# An antibody Fv against a Cellulomonas STAS domain

The surface this binder covers is mostly helical, with short stretches of loop, and mixes nonpolar side chains with charged ones. It belongs to a STAS domain-containing protein from Cellulomonas, and the sequence may be just one domain of that protein.

Target: MDGVAQVWGPEDRVGTVRVLATAEAVEITLTGEVDAELGEELDAAARVVHEYGLPVRMDATDVTFMDSTGVRLIARCYANGPVTVTASPTVRFLLEILAMDDVLAAPQ

Starting Fv: VH: QVQLVQSGAELKKPGASVKLSCKASGYTFDRYFISWVKQATGQGLEWIGEIISGLNFIYYNEKFKGRATLTADKSTSTAYMELRSLRSEDSAVYFCARRSKRFAFGIWGTGTTVTVSS VL: DIQMTQSPSSLSASVGDRVTITCKASDHIYGLLAWYQQKPGQAPRLLISGASNLETGVPSRFSGSGTGKDYTLTISSLQPEDFATYYCQQHDITPFTFGGGTKVEIK

Folding the sequences together gives this model.
């Protein structure tokens, strides 16, 4: 069993952030609407990534909306280490338009 | 050979406006932010704002909001910054710069000197 | 806004010296820190992004390090062409902000 750090969104929000640090990677799960309402949770996730310095696997397959606050989390993860994003269509489109599509996982 | 070529020096009176241009070449213009940065003579660097025409995103430093207007013309691959109600403290060199994948400013324009004097 | 405090404001060193410039952010910037070199009459030149990633074409005597709020640019063996002003810049959150600069003079 590896070290664990978790960040949660409020239960009454339409979006969530979950973080799990393993021995090999930091795993981040995003769901729903990822915007400024999740700002503190997204910042906490970024701190976990920075502290552990491990590759990031991001599951954004259930994200229905993302604005610049979500993109900033991805940029923070990408700046100093490998990151792979499995994206919903909405997130994929945003990342492709912003020339960040190199973080996208291979299509399945 | 990614390049950002800026318009020539401007001499203006207080109260006037200036519109600076930054012509990009060597890359897909609408996929990258173009930032504008001010440097007064002998002073540090100050970020004004940025624009990406592919997403119609425009962000301003609050200090310049209301006086600066950023626009872009995809058909000519040119970014513009208009600064209104000029004052003497607006005298500076103004740079455009493109953000890289890691969001640093990897490509800088040649700079445009703006002089505001009565 | 994130304030960037850069030190020293100026320094003099001899060719071959090891030079260290520091930059402190007022808040955590997650390693999103760049270093630029600027010579008189020129645009800034990117040296390092993401705290430690050396830009293509930049000599290996330049290196960067740091985490959280505290960052360092090191020139391992100062050369005559390194006479310039150096700026740090956080590229994490708008407005993007620069340090006040460090003027490096060669004795």
């Amino acid at each position: 069993m590896d070290g664990v750090a978790q960040v949660w969104g409020p239960e009454d929000r339409v979006g969530t952030v979950r973080v799990l640090a393993t021995a090999e990677a930091v795993e981040i799960t995003l769901t729903g609407e990822v915007d400024a309402e999740l700002g503190e949770e997204l910042d906490a996730a970024a701190r976990v990534v920075h502290e552990y310095g491990l590759p990031v696997r991001m599951d954004a397959t259930d994200v229905t909306f993302m604005d610049s606050t979500g993109v900033r989390l991805i940029a923070r993860c990408y700046a100093n280490g490998p990151v792979t994003v499995t994206a919903s269509p909405t997130v994929r489109f945003l990342l492709e338009i912003l020339a960040m599509d190199d973080v996208l996982a291979a299509p399945q | 050979q990614v390049q950002l070529v800026q318009s020539g020096a401007e001499l203006k009176k207080p109260g006037a406006s200036v519109k600076l241009s930054c012509k990009a070449s060597g890359y897909t213009f609408d996929r990258y932010f173009i930032s504008w940065v001010k440097q007064a003579t002998g002073q540090g660097l100050e970020w004004i704002g940025e624009i990406i025409s592919g997403l119609n995103f425009i962000y301003y430093n609050e200090k310049f909001k209301g006086r600066a207007t950023l626009t872009a013309d995809k058909s000519t691959s040119t970014a513009y910054m208009e600064l209104r109600s000029l004052r003497s403290e607006d005298s500076a060199v103004y740079f455009c710069a493109r953000r890289s994948k890691r969001f640093a400013f990897g490509i800088w324009g040649t700079g445009t000197t703006v002089t505001v004097s009565s | 806004d994130i304030q960037m405090t850069q030190s020293p404001s100026s320094l003099s060193a001899s060719v071959g010296d090891r030079v260290t410039i520091t930059c402190k952010a007022s808040d955590h910037i997650y390693g999103l820190l760049a270093w630029y070199q600027q010579k008189p009459g020129q645009a800034p030149r990117l040296l390092i992004s993401g705290a430690s990633n050396l830009e293509t074409g930049v000599p290996s005597r330049f290196s960067g390090s740091g985490t959280g709020k505290d960052y360092t640019l090191t020139i391992s063996s100062l050369q005559p062409e390194d006479f310039a002003t150096y700026y740090c810049q956080q590229h994490d959150i708008t407005p993007f902000t620069f340090g006040g600069g460090t003027k490096v003079e060669i004795k």

All structures and effects described here come from computation, and none has been measured in the laboratory. Binder residues are marked HC (heavy chain) or LC (light chain) and numbered sequentially along each chain, with no antibody numbering scheme. Unmarked residues are the target's. Each candidate is built from and compared with the incumbent, the best design up to that point.

## The heavy-chain loops and their neighbours

Candidate 1 makes HC Y32H in CDR-H1 and HC R102L in CDR-H3. The starting design has no reliable placement on the target, so neither old residue has a known partner. Predicted affinity increases, and this becomes the incumbent. HC L102 rests against Y78, while HC H32 only grazes A99. Leucine plausibly suits an aromatic neighbour on an arginine-bearing helix better than another positive charge does, though the two edits share the credit.

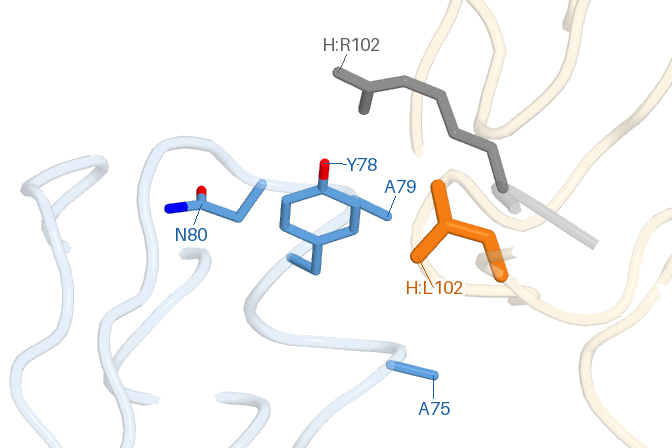
HC R102L beside target A75, Y78 and A79, with the old side chain in gray, the new one in orange and target residues in blue. Throughout, dashed lines are the polar contacts of just the one model drawn; some don't hold up in repeat predictions, and the text doesn't count them.

Candidate 2 pairs HC L102I, at the Y78 contact, with LC D92Q in CDR-L3, where the aspartate forms a salt bridge with R76. It scores below the incumbent. The model no longer places the binder with confidence. Glutamine lacks the charge for the bridge and isoleucine branches closer to the backbone than leucine, so either could be responsible.

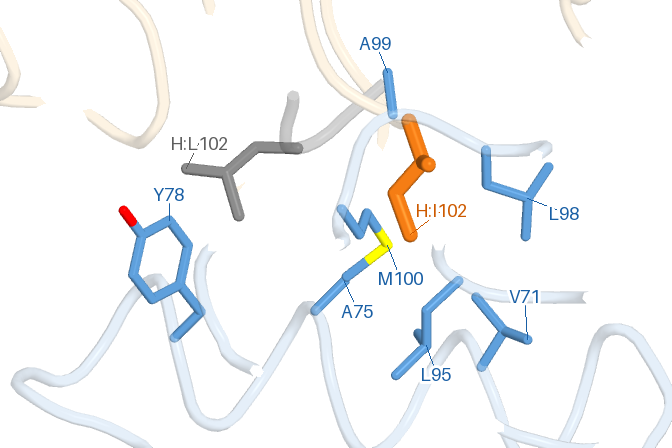
HC L102I laid onto the earlier design's pose, near target V71, A75, Y78 and L98.

Candidate 3 edits CDR-H2 with HC I52L and HC F57R. The isoleucine just brushes I97, and the phenylalanine has no consistent partner. The modelled interaction gets stronger, and both edits are kept. HC L52 now lightly touches L98, and HC R57 has no settled contact at this stage, so the contacts do not explain the gain.

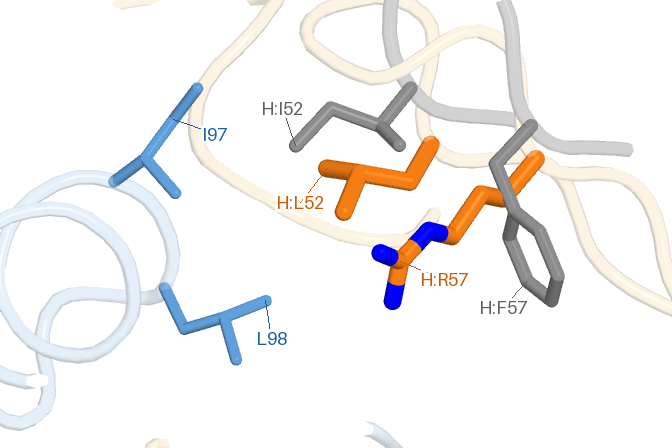
HC I52L and HC F57R, shown with target I97 and L98.

Candidate 4 combines HC F33I, whose ring lies against L98, with LC G31N in CDR-L1, where the glycine hardly reaches A79. It scores above the incumbent and replaces it. HC I33 keeps the L98 contact, and LC N31 sits against A79. HC L52 also settles onto I97 and HC L55 onto F93, suggesting a closer fit across the nonpolar patch.

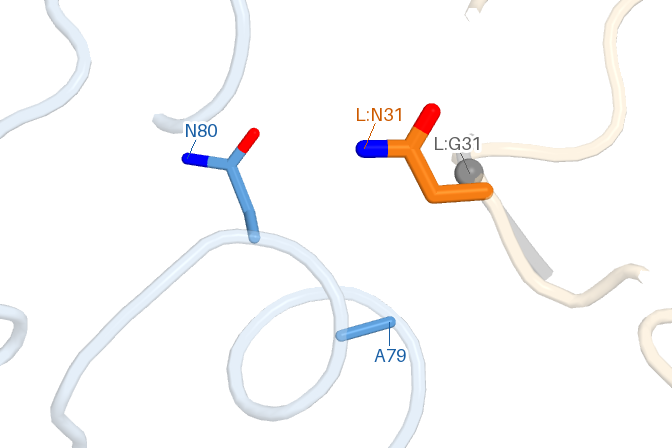
LC G31N next to target A79 and N80.

## The helix from V71 to A79

Candidate 5 makes HC F103L and LC L32V. The phenylalanine lies among V71, A75, L98 and M100, and the leucine spans A75, R76 and A79. Predicted affinity is about the same, and the incumbent stays. HC L103 retains only L98 and M100, LC V32 only R76, and LC I93 comes away from R72. Smaller nonpolar side chains appear tolerable here despite their shorter reach.

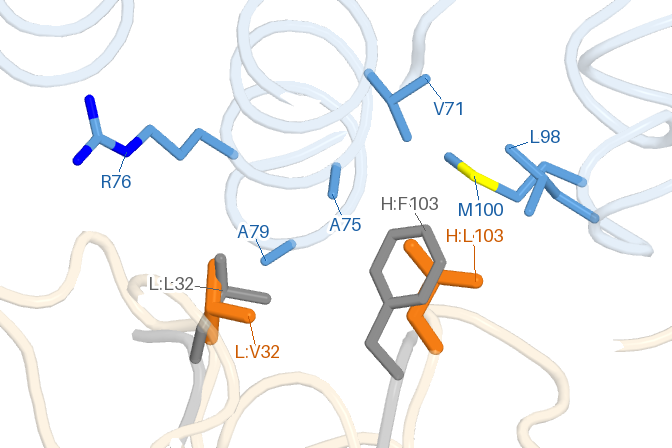
HC F103L and LC L32V among target V71, A75, R76, A79, L98 and M100.

Candidate 6 brings together HC Y59A, at a faint contact with S68, and LC D92N, whose aspartate leans on R72 and bridges to R76. The modelled interaction gets much weaker. HC A59 has no lasting contact, LC N92 makes only a hydrogen bond to R76, and HC K101 gains one to Y78. Asparagine keeps aspartate's shape without its charge, making the lost salt bridge a likely cause, although the tyrosine goes too.

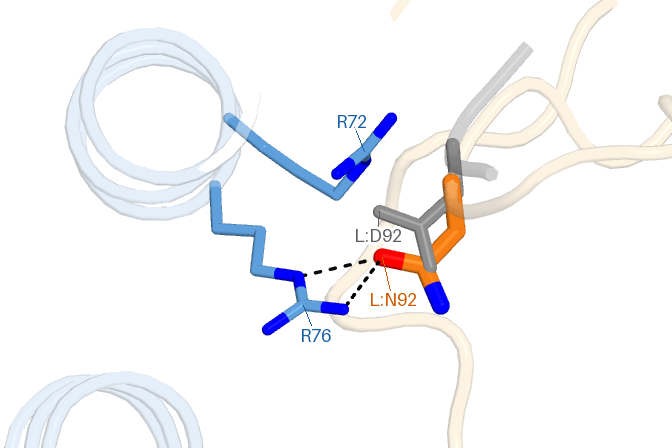
LC D92N facing target R72 and R76.

Candidate 7 tries HC Y59T at the same light S68 contact, with LC L32M over A75, R76 and A79. It scores roughly level with the incumbent and is not adopted. HC T59 loses S68, while the flexible methionine covers all that leucine did. LC T67 gains a hydrogen bond to H50, but HC L52 and HC L55 leave I97 and F93. The tyrosine seems dispensable, which points further toward LC D92N in candidate 6.

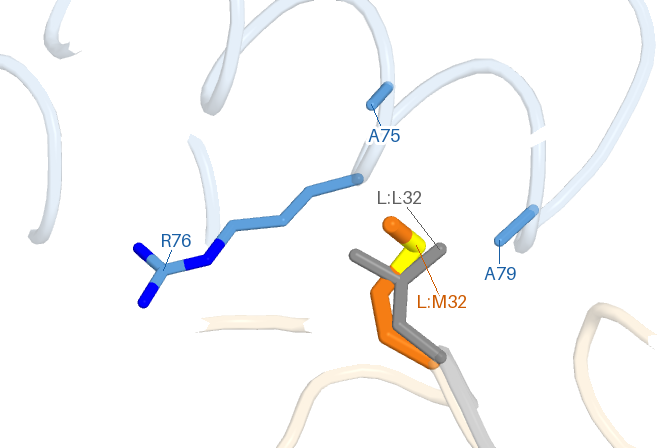
LC L32M against target A75, R76 and A79.

Candidate 8 introduces HC F103E, at the contact with V71, A75, L98 and M100, and LC Y30P, whose ring covers A46, R47 and R76. Predicted affinity decreases sharply. No dependable pose remains. A carboxylate is probably costly among nonpolar residues that accept leucine, and proline both removes a broad ring and constrains the loop. Their effects cannot be separated.

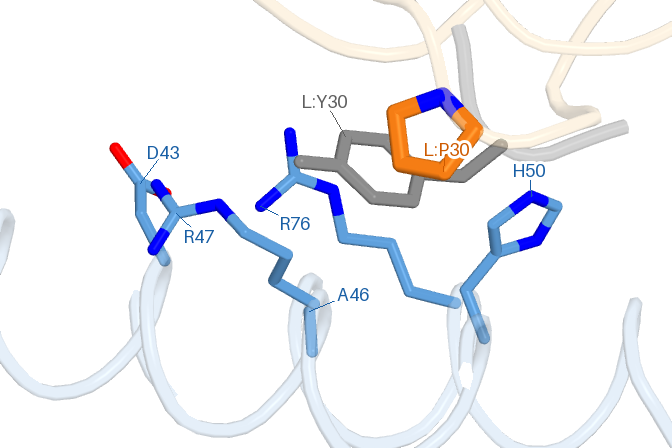
LC Y30P near target A46, R47, H50 and R76.

Candidate 9 changes the contacts with Y78 and A79 through HC L102T and LC N31D, respectively. It scores below the incumbent. HC T102 still meets Y78, but LC D31 trades A79 for a hydrogen bond to H50. Hydrogen bonds also form from HC K101 to Y78 and LC T67 to H50, while HC L55 loses F93. The added polar contacts apparently fail to make up for poorer packing.

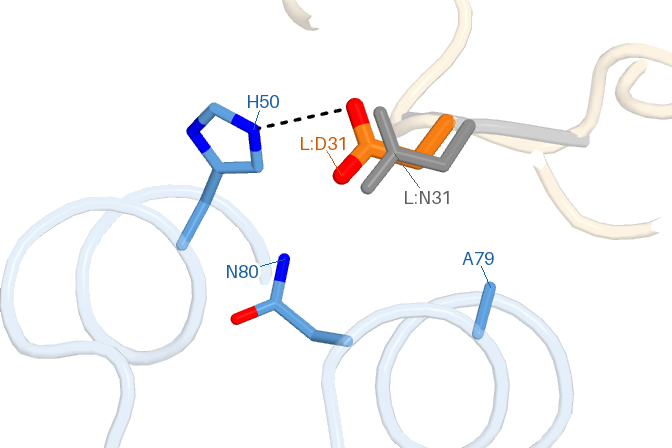
LC N31D with target H50, A79 and N80.

Candidate 10 makes HC R57F and LC D92Q. In the incumbent, the arginine now hydrogen-bonds to the backbone of M66, and the aspartate meets R72 and pairs with R76. The modelled interaction gets far weaker. The binder's position becomes uncertain, as it did with the same glutamine in candidate 2. Neither replacement can reproduce the old polar interaction, so both may contribute.

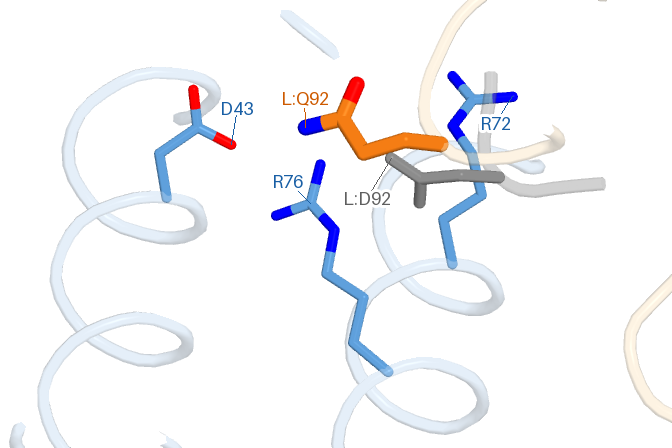
LC D92Q near target D43, R72 and R76.

## The F93 to L98 patch and R72

Candidate 11 carries HC R31F and HC R57S. HC R31 hydrogen-bonds to the E96 backbone and forms a salt bridge with target D101, while HC R57 holds the M66 backbone. Predicted affinity barely moves, so the incumbent stands. HC F31 lies on I97, and HC S57 finds no regular partner. Hydrogen bonds appear from HC K101 to Y78 and from the LC D92 backbone to R72, while HC L52, HC L55 and LC I93 lose their packing. Neither arginine looks essential, though gains may be masking losses.

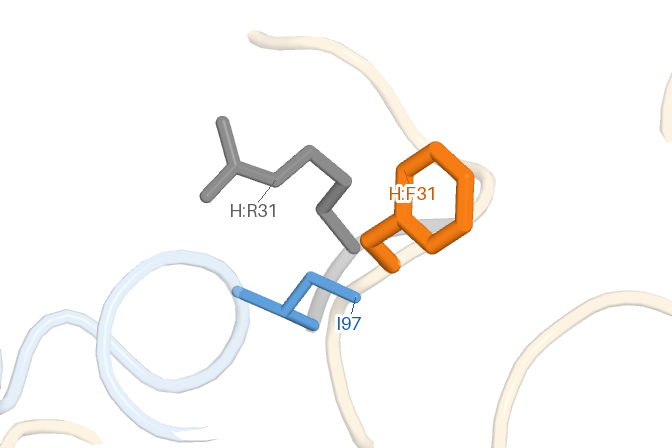
HC R31F beside target I97, with the old binder laid onto the new pose.

Candidate 12 edits CDR-L3 with LC H91T and LC I93D. The histidine has no consistent contact, and the isoleucine rests on R72. Predicted affinity increases, giving a new incumbent. LC D93 keeps that packing and adds a salt bridge to R72, while LC T91 stays out of contact. HC R31 gains a bridge to E96, HC K101 a hydrogen bond to Y78, and HC L102 a contact with A79, whereas HC I33 and HC L55 lose L98 and I97. Giving R72 its own acidic partner is the likeliest explanation, though that edit is not tested alone.

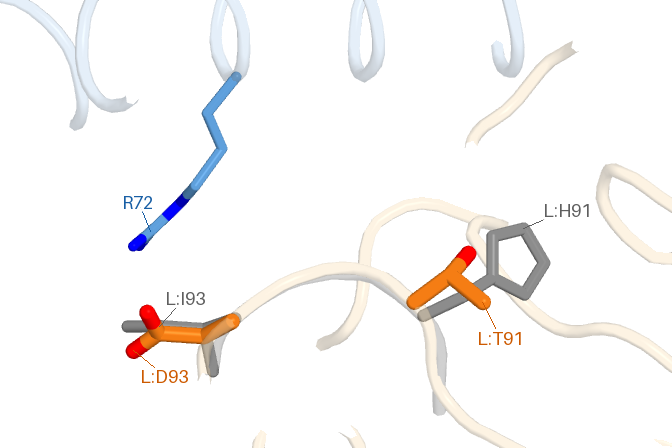
LC I93D and LC H91T, shown with target R72.

Candidate 13 makes HC G54A and HC A104T, at positions that have no stable hold on the target. It scores above the incumbent, and both edits carry forward. The new methyl group of HC A54 meets F93, while HC T104 has no steady partner. HC R57 gains packing against F65, and HC L102 loses A79. The alanine may fill a small gap beside the F93 ring.

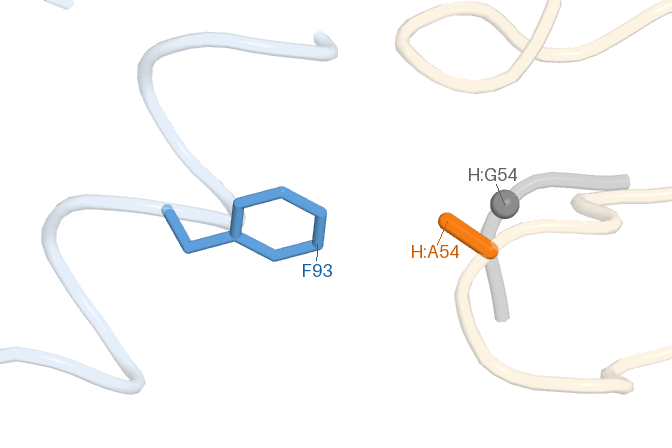
HC G54A beside target F93.

Candidate 14 combines HC R99G in CDR-H3 with LC N53S in CDR-L2, and neither old residue touches the target consistently. The modelled interaction gets stronger, and this design takes over. The new residues make no steady contact either, but HC I33 returns to L98 and HC L55 to I97. The effect is presumably indirect, perhaps because removing a bulky arginine lets the neighbouring loops settle.

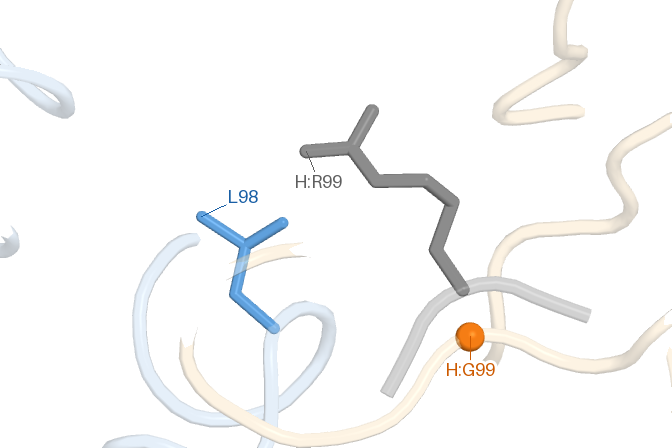
HC R99G near target L98.

## Contacts around Y78, R76 and I97

Candidate 15 makes HC L55I, at the contact with F93 and I97, and LC L32Y, at the contact with A75, R76 and A79. It scores far below the incumbent. The complex has no trustworthy pose. Since valine and methionine are tolerated at LC 32, a rigid tyrosine ring may simply be too large against the helix, although the isoleucine could contribute.

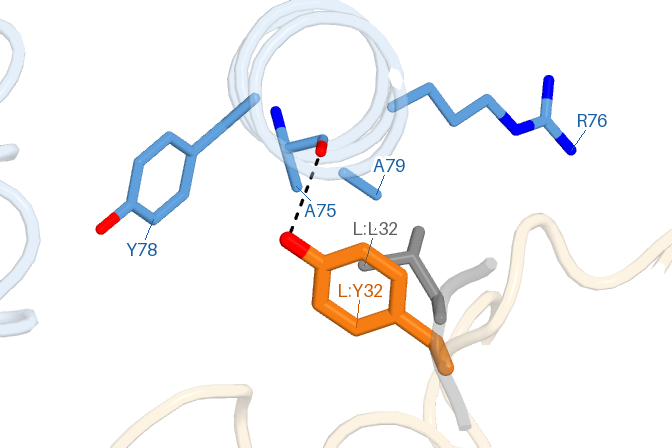
LC L32Y against target A75, R76, Y78 and A79.

Candidate 16 pairs HC K101M with HC L102I. The lysine lies along Y78, and the leucine touches A75 and Y78. Predicted affinity decreases steeply. HC M101 reaches Y78, M100 and target V103, and HC I102 keeps leucine's partners. However, HC R31 and HC A54 lose F93, and HC F103 loses L98. Local gains seem to come at the expense of the wider fit. Every candidate with a beta-branched residue at HC 102 scores lower, though always alongside another edit.

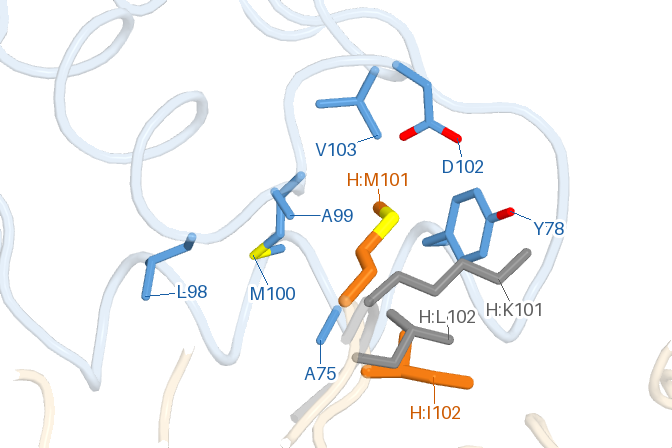
HC K101M and HC L102I among target A75, Y78, M100 and V103.

Candidate 17 places serines at the M66 backbone bond and the R76 salt bridge, through HC R57S and LC D92S. The modelled interaction gets much weaker. HC S57 loses contact, while LC S92 hydrogen-bonds to R76 through both side chain and backbone. HC Y59 bonds to D67 and HC K101 to Y78 and target D102, but HC A54 and HC L55 lose F93 and I97. Because HC R57S is tolerated in candidate 11, the missing charge at LC 92 is the stronger suspect.

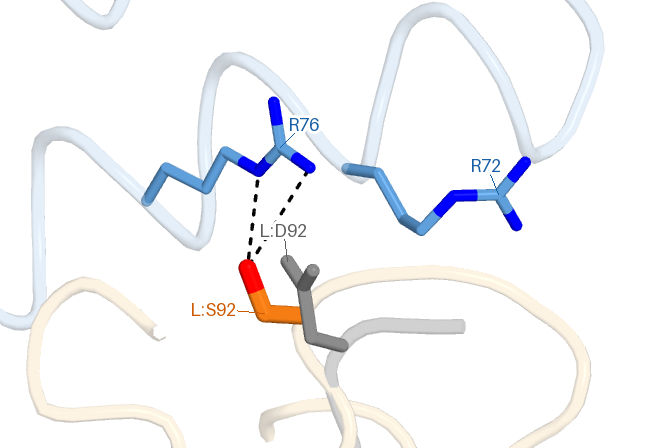
LC D92S facing target R72 and R76.

Candidate 18 makes HC L55D, where leucine covers F93 and I97, and LC L32V, where leucine covers A75, R76 and A79. Predicted affinity is essentially unchanged, and the incumbent remains. HC D55 has no steady contact, and LC V32 keeps only R76. HC I33, HC A54 and HC R57 lose L98, F93 and M66, respectively, while the LC D92 backbone gains a hydrogen bond to R72. The contacts do not explain why these losses cost so little.

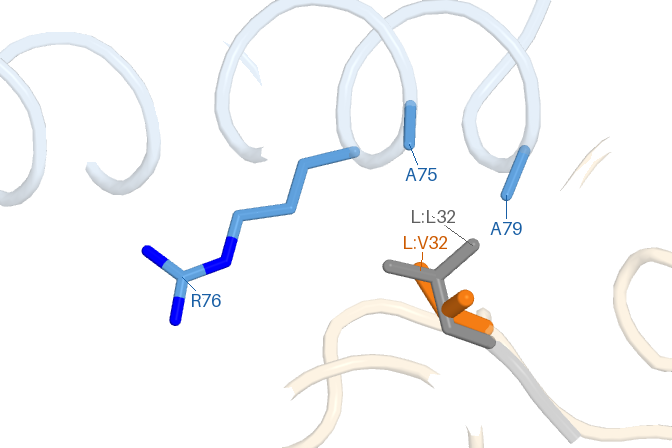
LC L32V with target A75, R76 and A79.

## The whole interface

Candidate 14 is the best design overall, scoring far above the start with a confidently predicted interface. It carries HC Y32H, F33I, I52L, G54A, F57R, R99G, R102L and A104T, together with LC G31N, N53S, H91T and I93D.

Final Fv: VH: QVQLVQSGAELKKPGASVKLSCKASGYTFDRHIISWVKQATGQGLEWIGEILSALNRIYYNEKFKGRATLTADKSTSTAYMELRSLRSEDSAVYFCARGSKLFTFGIWGTGTTVTVSS VL: DIQMTQSPSSLSASVGDRVTITCKASDHIYNLLAWYQQKPGQAPRLLISGASSLETGVPSRFSGSGTGKDYTLTISSLQPEDFATYYCQQTDDTPFTFGGGTKVEIK

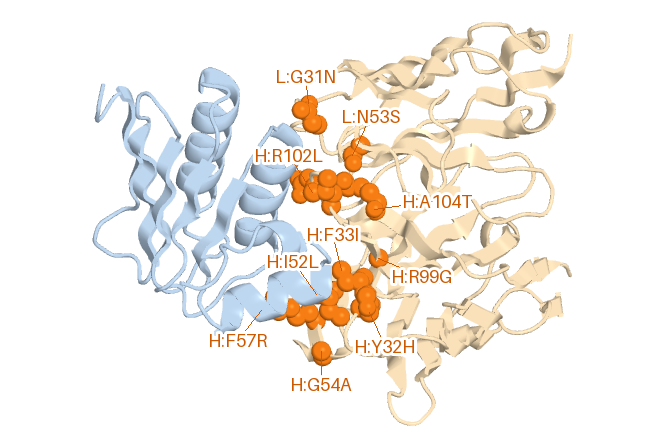
The final complex, with the target in pale blue, the binder in pale orange and the side chains that differ from the start as orange spheres.

The predictions favor acidic partners for the target's helix arginines, with LC D92 facing R76 and LC D93 facing R72. The case for LC D92 is the most consistent, since every candidate that neutralizes it scores lower, even when hydrogen bonds remain.

Around those charges, the models favor nonpolar packing: leucine at HC 102 on A75 and Y78, phenylalanine or leucine at HC 103 toward L98, and a medium-sized nonpolar residue at LC 32. LC Y30 covers A46, H50 and R76, and neutral LC N31 packs against A79 and bonds to its backbone. HC I33, HC A54 and HC L55 cover L98, F93 and I97, though HC 55 appears forgiving, as do HC 31, HC 57 and HC 59.

The changes to avoid, all judged from paired edits, are loss of charge at LC 92, beta-branching at HC 102, methionine at HC 101, an acid at HC 103 or LC 31, proline at LC 30 and a bulky ring at LC 32.